Biochemist: The target is a PadR-type transcription regulator from an unclassified Candidatus Bathyarchaeota archaeon, possibly just one domain of it, and the binder is a nanobody, numbered sequentially.

Target: MAEEQLLRSIKLGFSKPLILWLLRSKPRSGYELIKEVMRLTGVKLKPSFIYPFLHSLERGGYLAGRWAERGRRRIKYYHVTEKGERLLQRIREIFKSGFGEVLLSL

Starting nanobody: QVQLVESGGGLVQAGGSLRLSCAASGRTSSLESMGWFRQAQGKEREFVATIFLKPGFTYYTNSVKGRFTISRDDATNTVYLQMNSLKPEDTAIYYCAASVDTGTRPYNSPGAYNYWGQGTQVTVSS

How does it sit?

Structural biologist: All structures and binding outcomes here are computed predictions, not assay measurements. The nanobody surrounds the target's K26–R28 loop. CDR1's E32 forms a salt bridge with target K26, while CDR2 covers target P27 and the strand residues R66, A68, Y77 and H79. CDR3 lies along the target helix carrying W21, R24 and S25.

Biochemist: What does F52W+F57I+T58I+Y107D do to the nanobody?

Structural biologist: Predicted affinity decreases sharply, and no reliable pose emerges. The original rings at 52, 57 and 107 touch target K26, P27, Y77 and H79, but no single replacement can be blamed.

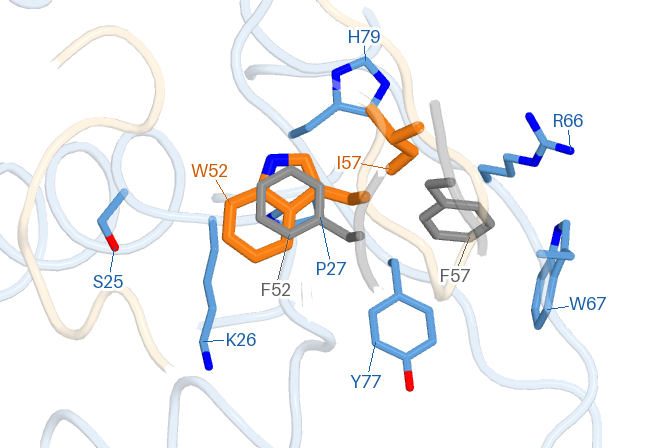
F57I and F52W near target K26, P27 and Y77, with old side chains gray, new ones orange and target residues blue. Here and below, any dashes link polar atoms that lie close in one sampled model; the text follows the consensus of the predictions, so the two can differ.

Biochemist: And E32R+Y59E?

Structural biologist: There is a large decrease in predicted affinity, with the binding mode uncertain. Arginine would put a positive charge beside target K26, and glutamate removes a ring from target P27 and H79. Either could hurt.

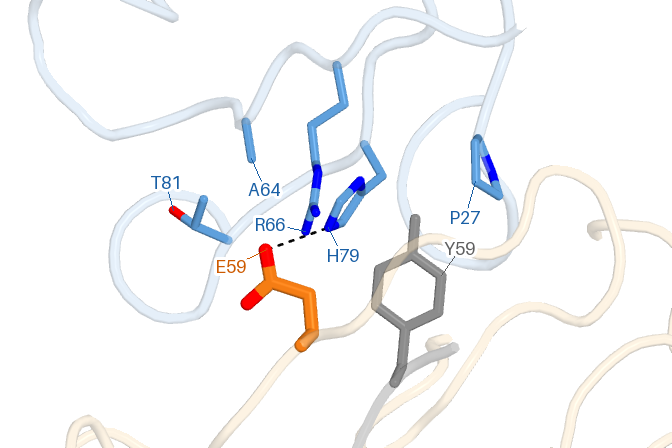
Y59E with target P27, R66 and H79.

Biochemist: What about F57I+Y59E+T102R+Y107S?

Structural biologist: Predicted affinity again decreases steeply, and the nanobody cannot be placed reliably. Aromatic contacts are stripped from CDR2 and CDR3 together, and T102, which hydrogen-bonds to target S25, is replaced too.

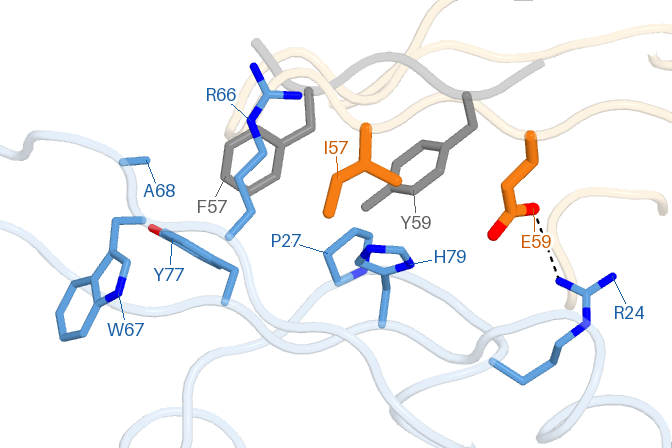
F57I and Y59E near target P27, Y77 and H79.

Biochemist: F52V alone?

Structural biologist: That suffices for a large decrease in predicted affinity and an unresolved pose. F52 rests against target K26 and P27, and valine is probably too short to cover them.

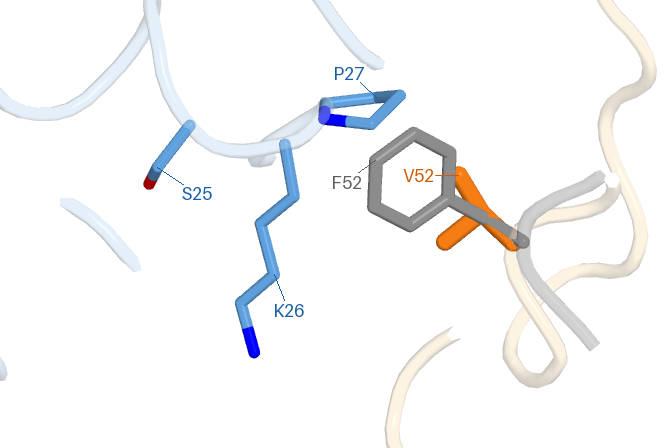
F52V beside target K26 and P27.

Biochemist: How does G56E+Y107F fare?

Structural biologist: Predicted affinity increases, making this the best design so far. F107 keeps the backbone hydrogen bond to target R24, and its ring meets target S25 instead of H79. E56 has no consistent partner, and F57 leaves target A68. The contacts don't reveal which mutation helps.

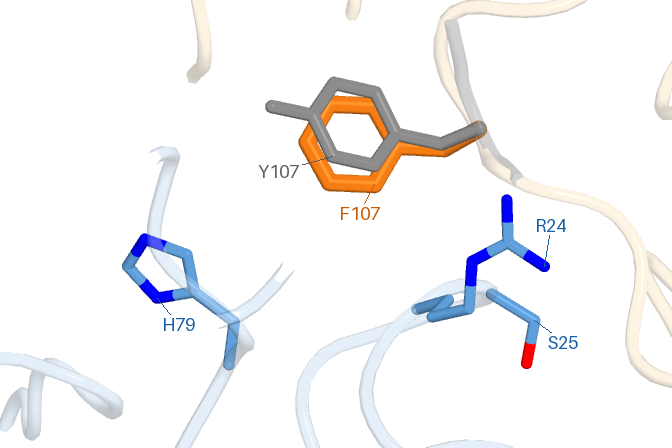
Y107F with target R24, S25 and H79.

Biochemist: On that background, F57Y+T102V+R105G+P106V?

Structural biologist: Predicted affinity decreases greatly, leaving no trustworthy pose. Valine lacks the hydroxyl T102 offers target S25, and losing proline while gaining glycine may loosen CDR3 beside target R24. F57Y's share is unknown.

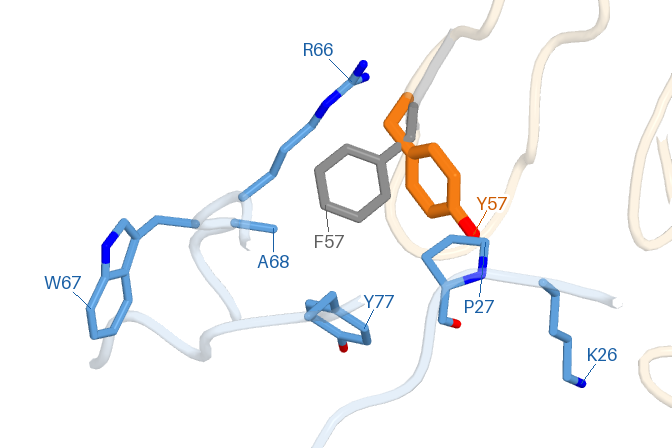
F57Y, laid onto the earlier design's pose, near target P27, R66 and Y77.

Biochemist: What happens with F52Y?

Structural biologist: Predicted affinity decreases. The ring still meets target K26 and P27, but the nanobody's P55 leaves target A68, and its Y59 leaves target P27. Despite new contacts, including a salt bridge from D101 to target K26, the added hydroxyl seems to unsettle CDR2.

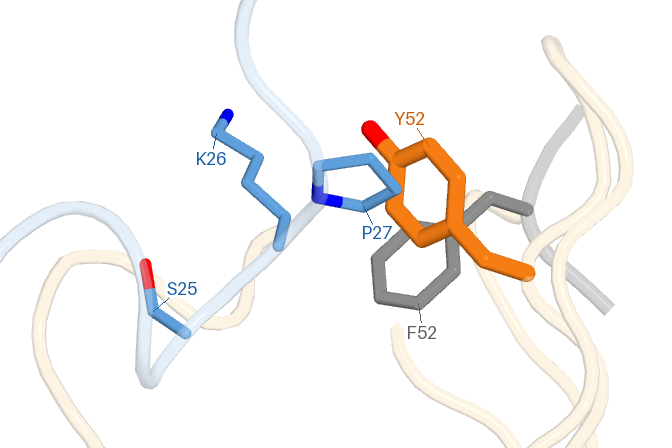
F52Y against target K26 and P27.

Biochemist: And E32D+F57W+T104L+F107Y?

Structural biologist: The result is a decrease in predicted affinity. D32 retains the salt bridge, W57 spreads further over the target's strands, and L104 reaches target L22 and L40. However, Y107 only grazes the target, and hydrogen bonds from T58 to target R66 and N62 to target E82 disappear. Broader coverage in one place may cost fit elsewhere.

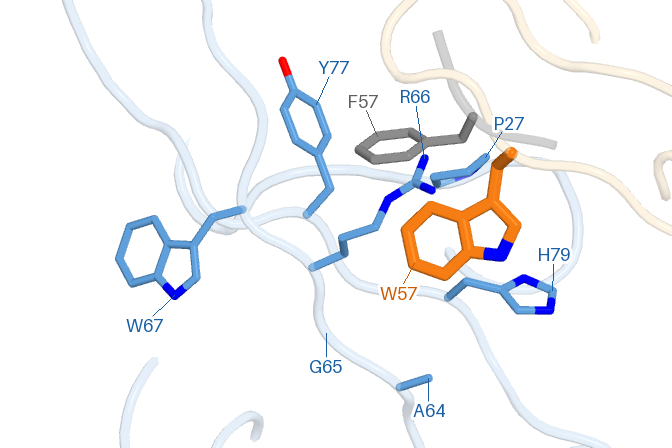
F57W among target P27, A64, R66, Y77 and H79.

Biochemist: What of F52E+F107W?

Structural biologist: Predicted affinity decreases heavily, with no dependable placement. Glutamate might seem to suit target K26, but it removes the ring covering that lysine and P27. Tryptophan may also crowd target S25.

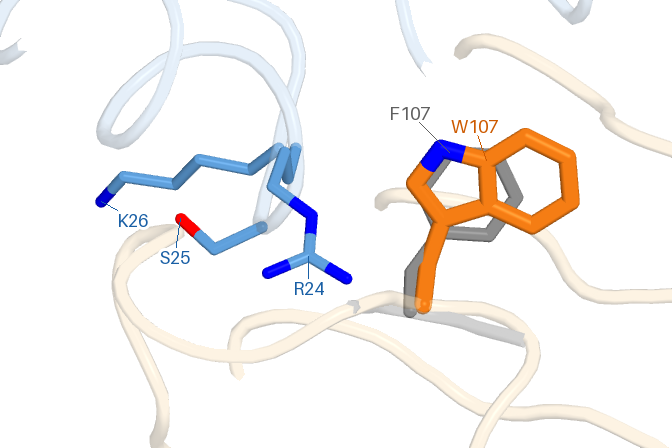
F107W, laid onto the earlier design's pose, beside target R24 and S25.

Biochemist: How about E56G+T58P+P106L+G111S?

Structural biologist: A large decrease in predicted affinity follows, though the contacts hardly explain it. P58 keeps the backbone bond to target R66, L106 still touches target R24, and positions 56 and 111 lack regular partners. N62 does lose target E82, and the proline swaps may strain the loops.

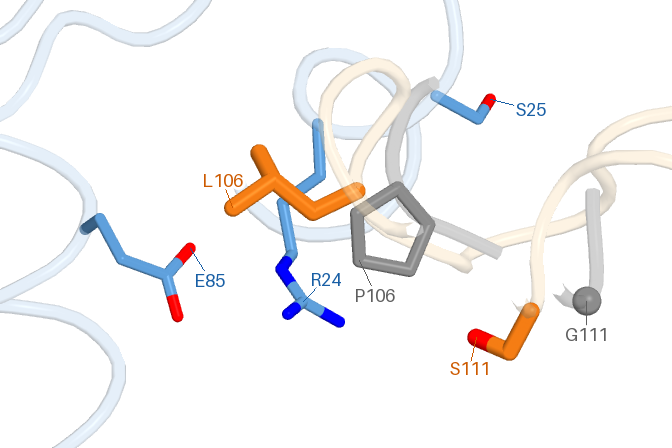
P106L and G111S, shown with target R24, S25 and E85.

Biochemist: Y59N+R105Y?

Structural biologist: Predicted affinity decreases. N59 hydrogen-bonds to target H79 but gives up the ring's contact with target P27 and R66, which may be a poor trade. Position 105 stays marginal, and N62's bond to target E82 goes.

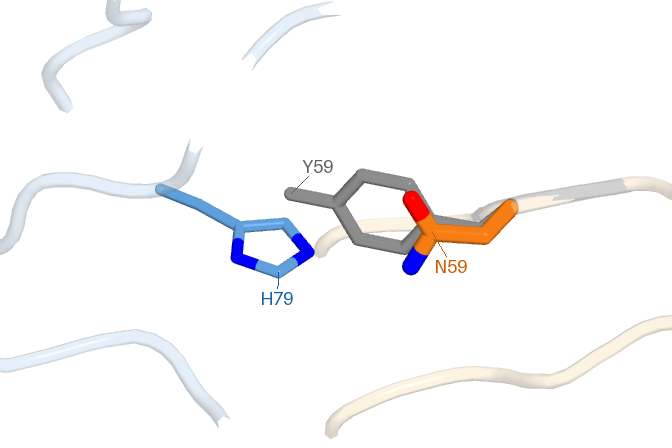
Y59N beside target H79, with the old binder laid onto the new pose.

Biochemist: What does P106K do?

Structural biologist: It decreases predicted affinity. Lysine keeps the contact with target R24 and adds target E85, but without a salt bridge. Proline's rigidity may matter more to CDR3 than extra reach.

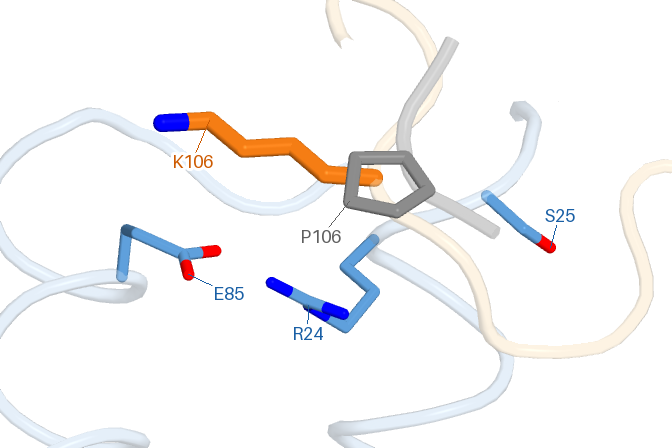
P106K near target R24 and E85.

Biochemist: And T58S?

Structural biologist: Predicted affinity is essentially unchanged, so the best design so far keeps threonine. The bond to target R66 comes from the backbone, which serine supplies equally well.

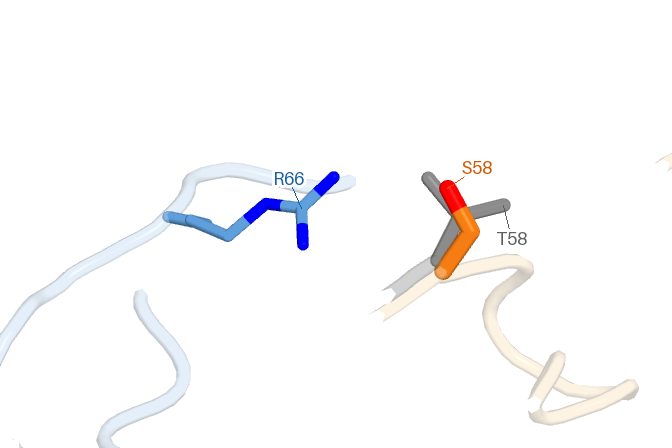
T58S beside target R66.

Biochemist: What about E32Y+F57M+T104W+F107H?

Structural biologist: Predicted affinity decreases markedly, and the pose becomes unreliable. Tyrosine cannot form the salt bridge with target K26, but contacts with target P27, W21 and S25 are altered too, so the cause is unclear.

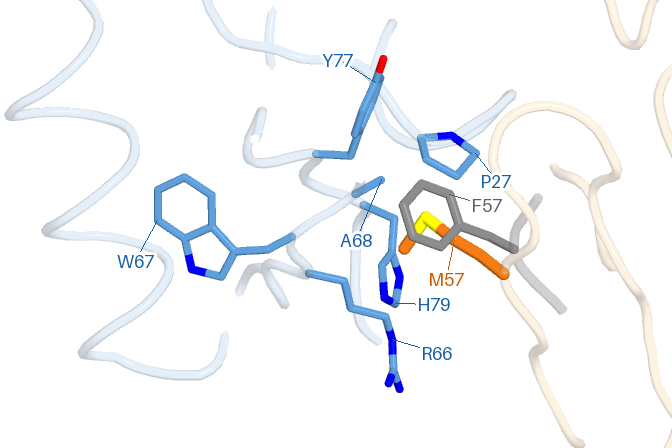
F57M near target P27, R66 and Y77.

Biochemist: P55R+F57Y+T102I+T104F?

Structural biologist: This mutant shows a steep decrease in predicted affinity and no settled pose. Arginine replaces a compact proline against target A68 and Y77, near the positive target R70, while isoleucine removes T102's hydroxyl. None of the mutations is tested separately.

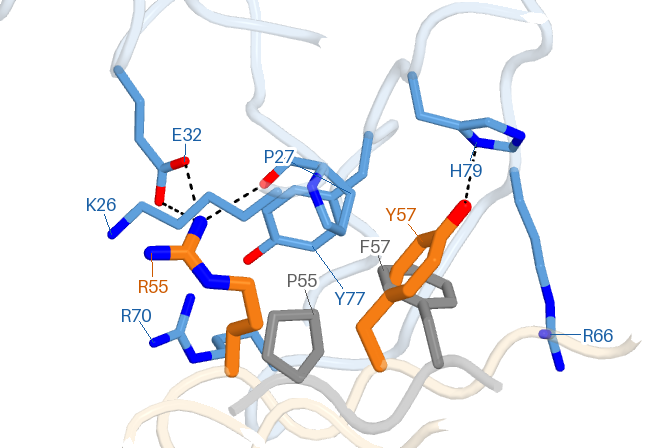
F57Y and P55R among target P27, R66, R70 and Y77.

Biochemist: How does T104Y do?

Structural biologist: Predicted affinity increases, and this becomes the best design so far. Where threonine touches only target W21, tyrosine also reaches target L22 and L40 and hydrogen-bonds to target E36 and R39. A ring with a polar tip seems to suit this hydrophobic patch with a charged rim, outweighing the hydrogen bonds that T102 and G103 lose to target S25 and R28.

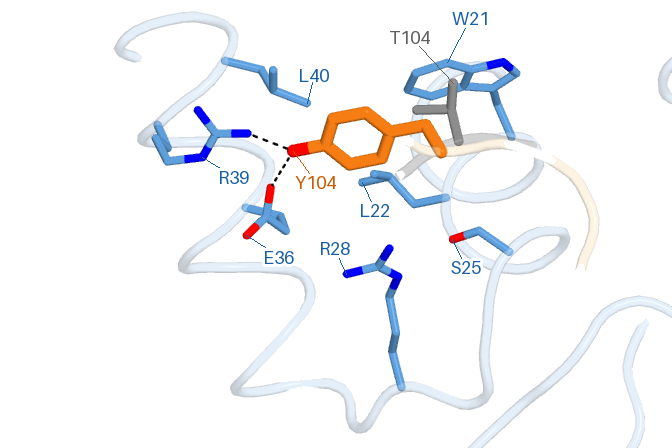
T104Y among target W21, L22, E36, R39 and L40.

Biochemist: Starting from there, F57Q?

Structural biologist: Predicted affinity decreases. Phenylalanine here spans target P27, R66, W67, A68 and Y77, whereas glutamine keeps only P27 and gains no hydrogen bond in compensation.

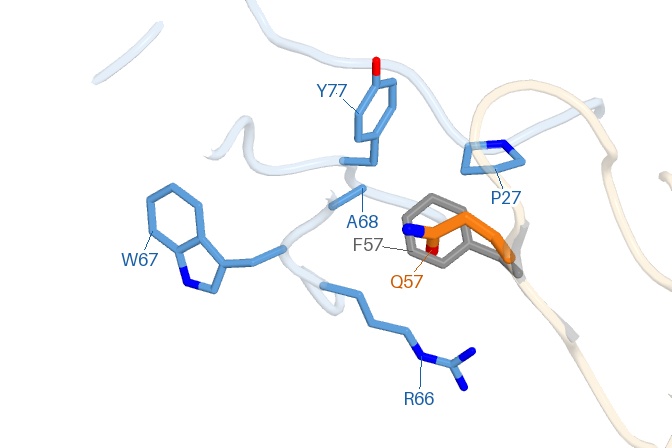
F57Q with target P27, R66 and Y77.

Biochemist: And F57Q+P110E?

Structural biologist: Against the best design so far, that also decreases predicted affinity. Q57 touches just target P27 and R66, Y59 loses target R66, and position 110 remains without a regular partner. The missing ring is the likely cost.

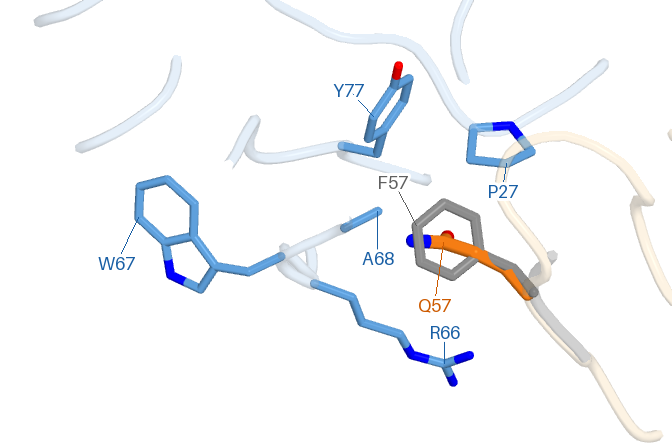
F57Q near target P27, R66 and A68.

Biochemist: What about L53F+P55Q+F57Q+Y59F?

Structural biologist: Predicted affinity increases, so these mutations are kept. Q57 now hydrogen-bonds to target H79 and the backbone of target Y77, and Q55 trades contact with target A68 for a bond to the backbone of target P27. F59 still covers target P27 and H79, while position 53 makes no lasting contact. The nanobody's K54 gains a salt bridge with the target's E32, though T58 loses target R66 and P106 loses target R24. Glutamine at 57 apparently pays off only when its neighbours let it form hydrogen bonds, but no one mutation can take the credit.

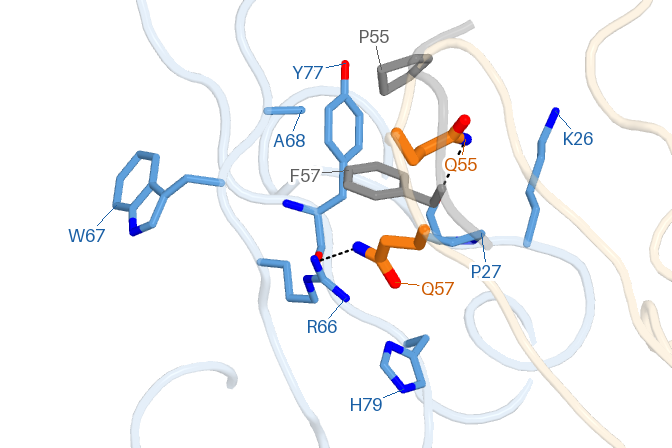
F57Q and P55Q with target P27, Y77 and H79.

Biochemist: Which design is best overall?

Structural biologist: That last mutant, carrying L53F+P55Q+G56E+F57Q+Y59F+T104Y+Y107F. Its predicted affinity is far above the start's, and its interface is modelled with confidence.

Final nanobody: QVQLVESGGGLVQAGGSLRLSCAASGRTSSLESMGWFRQAQGKEREFVATIFFKQEQTFYTNSVKGRFTISRDDATNTVYLQMNSLKPEDTAIYYCAASVDTGYRPFNSPGAYNYWGQGTQVTVSS

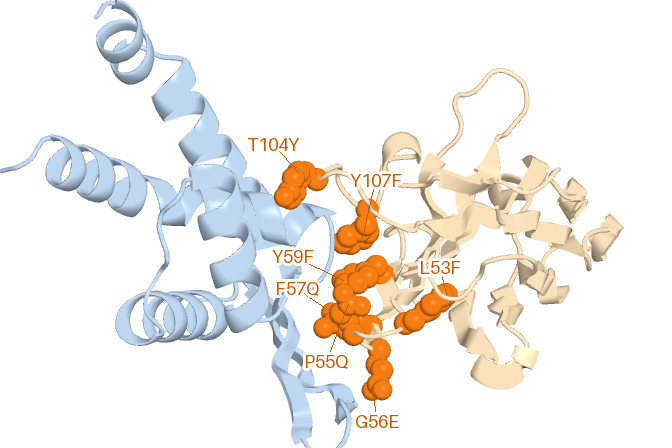
The final complex, with the target pale blue, the binder pale orange and side chains that differ from the start as orange spheres.

Biochemist: So what does this target want from a binder?

Structural biologist: The predictions favor covering target K26 and P27 with phenylalanine at nanobody position 52, with an aromatic ring at 59 and an acid at 32 alongside. They favor tyrosine at 104, its ring against target W21, L22 and L40 and its hydroxyl toward target E36 and R39. Phenylalanine at 107 accompanies a backbone bond to target R24. The target's strands accept either phenylalanine at 57 or, in a remodelled CDR2, hydrogen-bonding glutamines at 55 and 57.

They disfavor valine or tyrosine at 52, lysine in place of proline at 106, and glutamine at 57 without the accompanying CDR2 changes. Removing the acid at 32 or replacing several contacting rings with non-aromatic residues also looks risky, though that evidence comes only from combined mutations.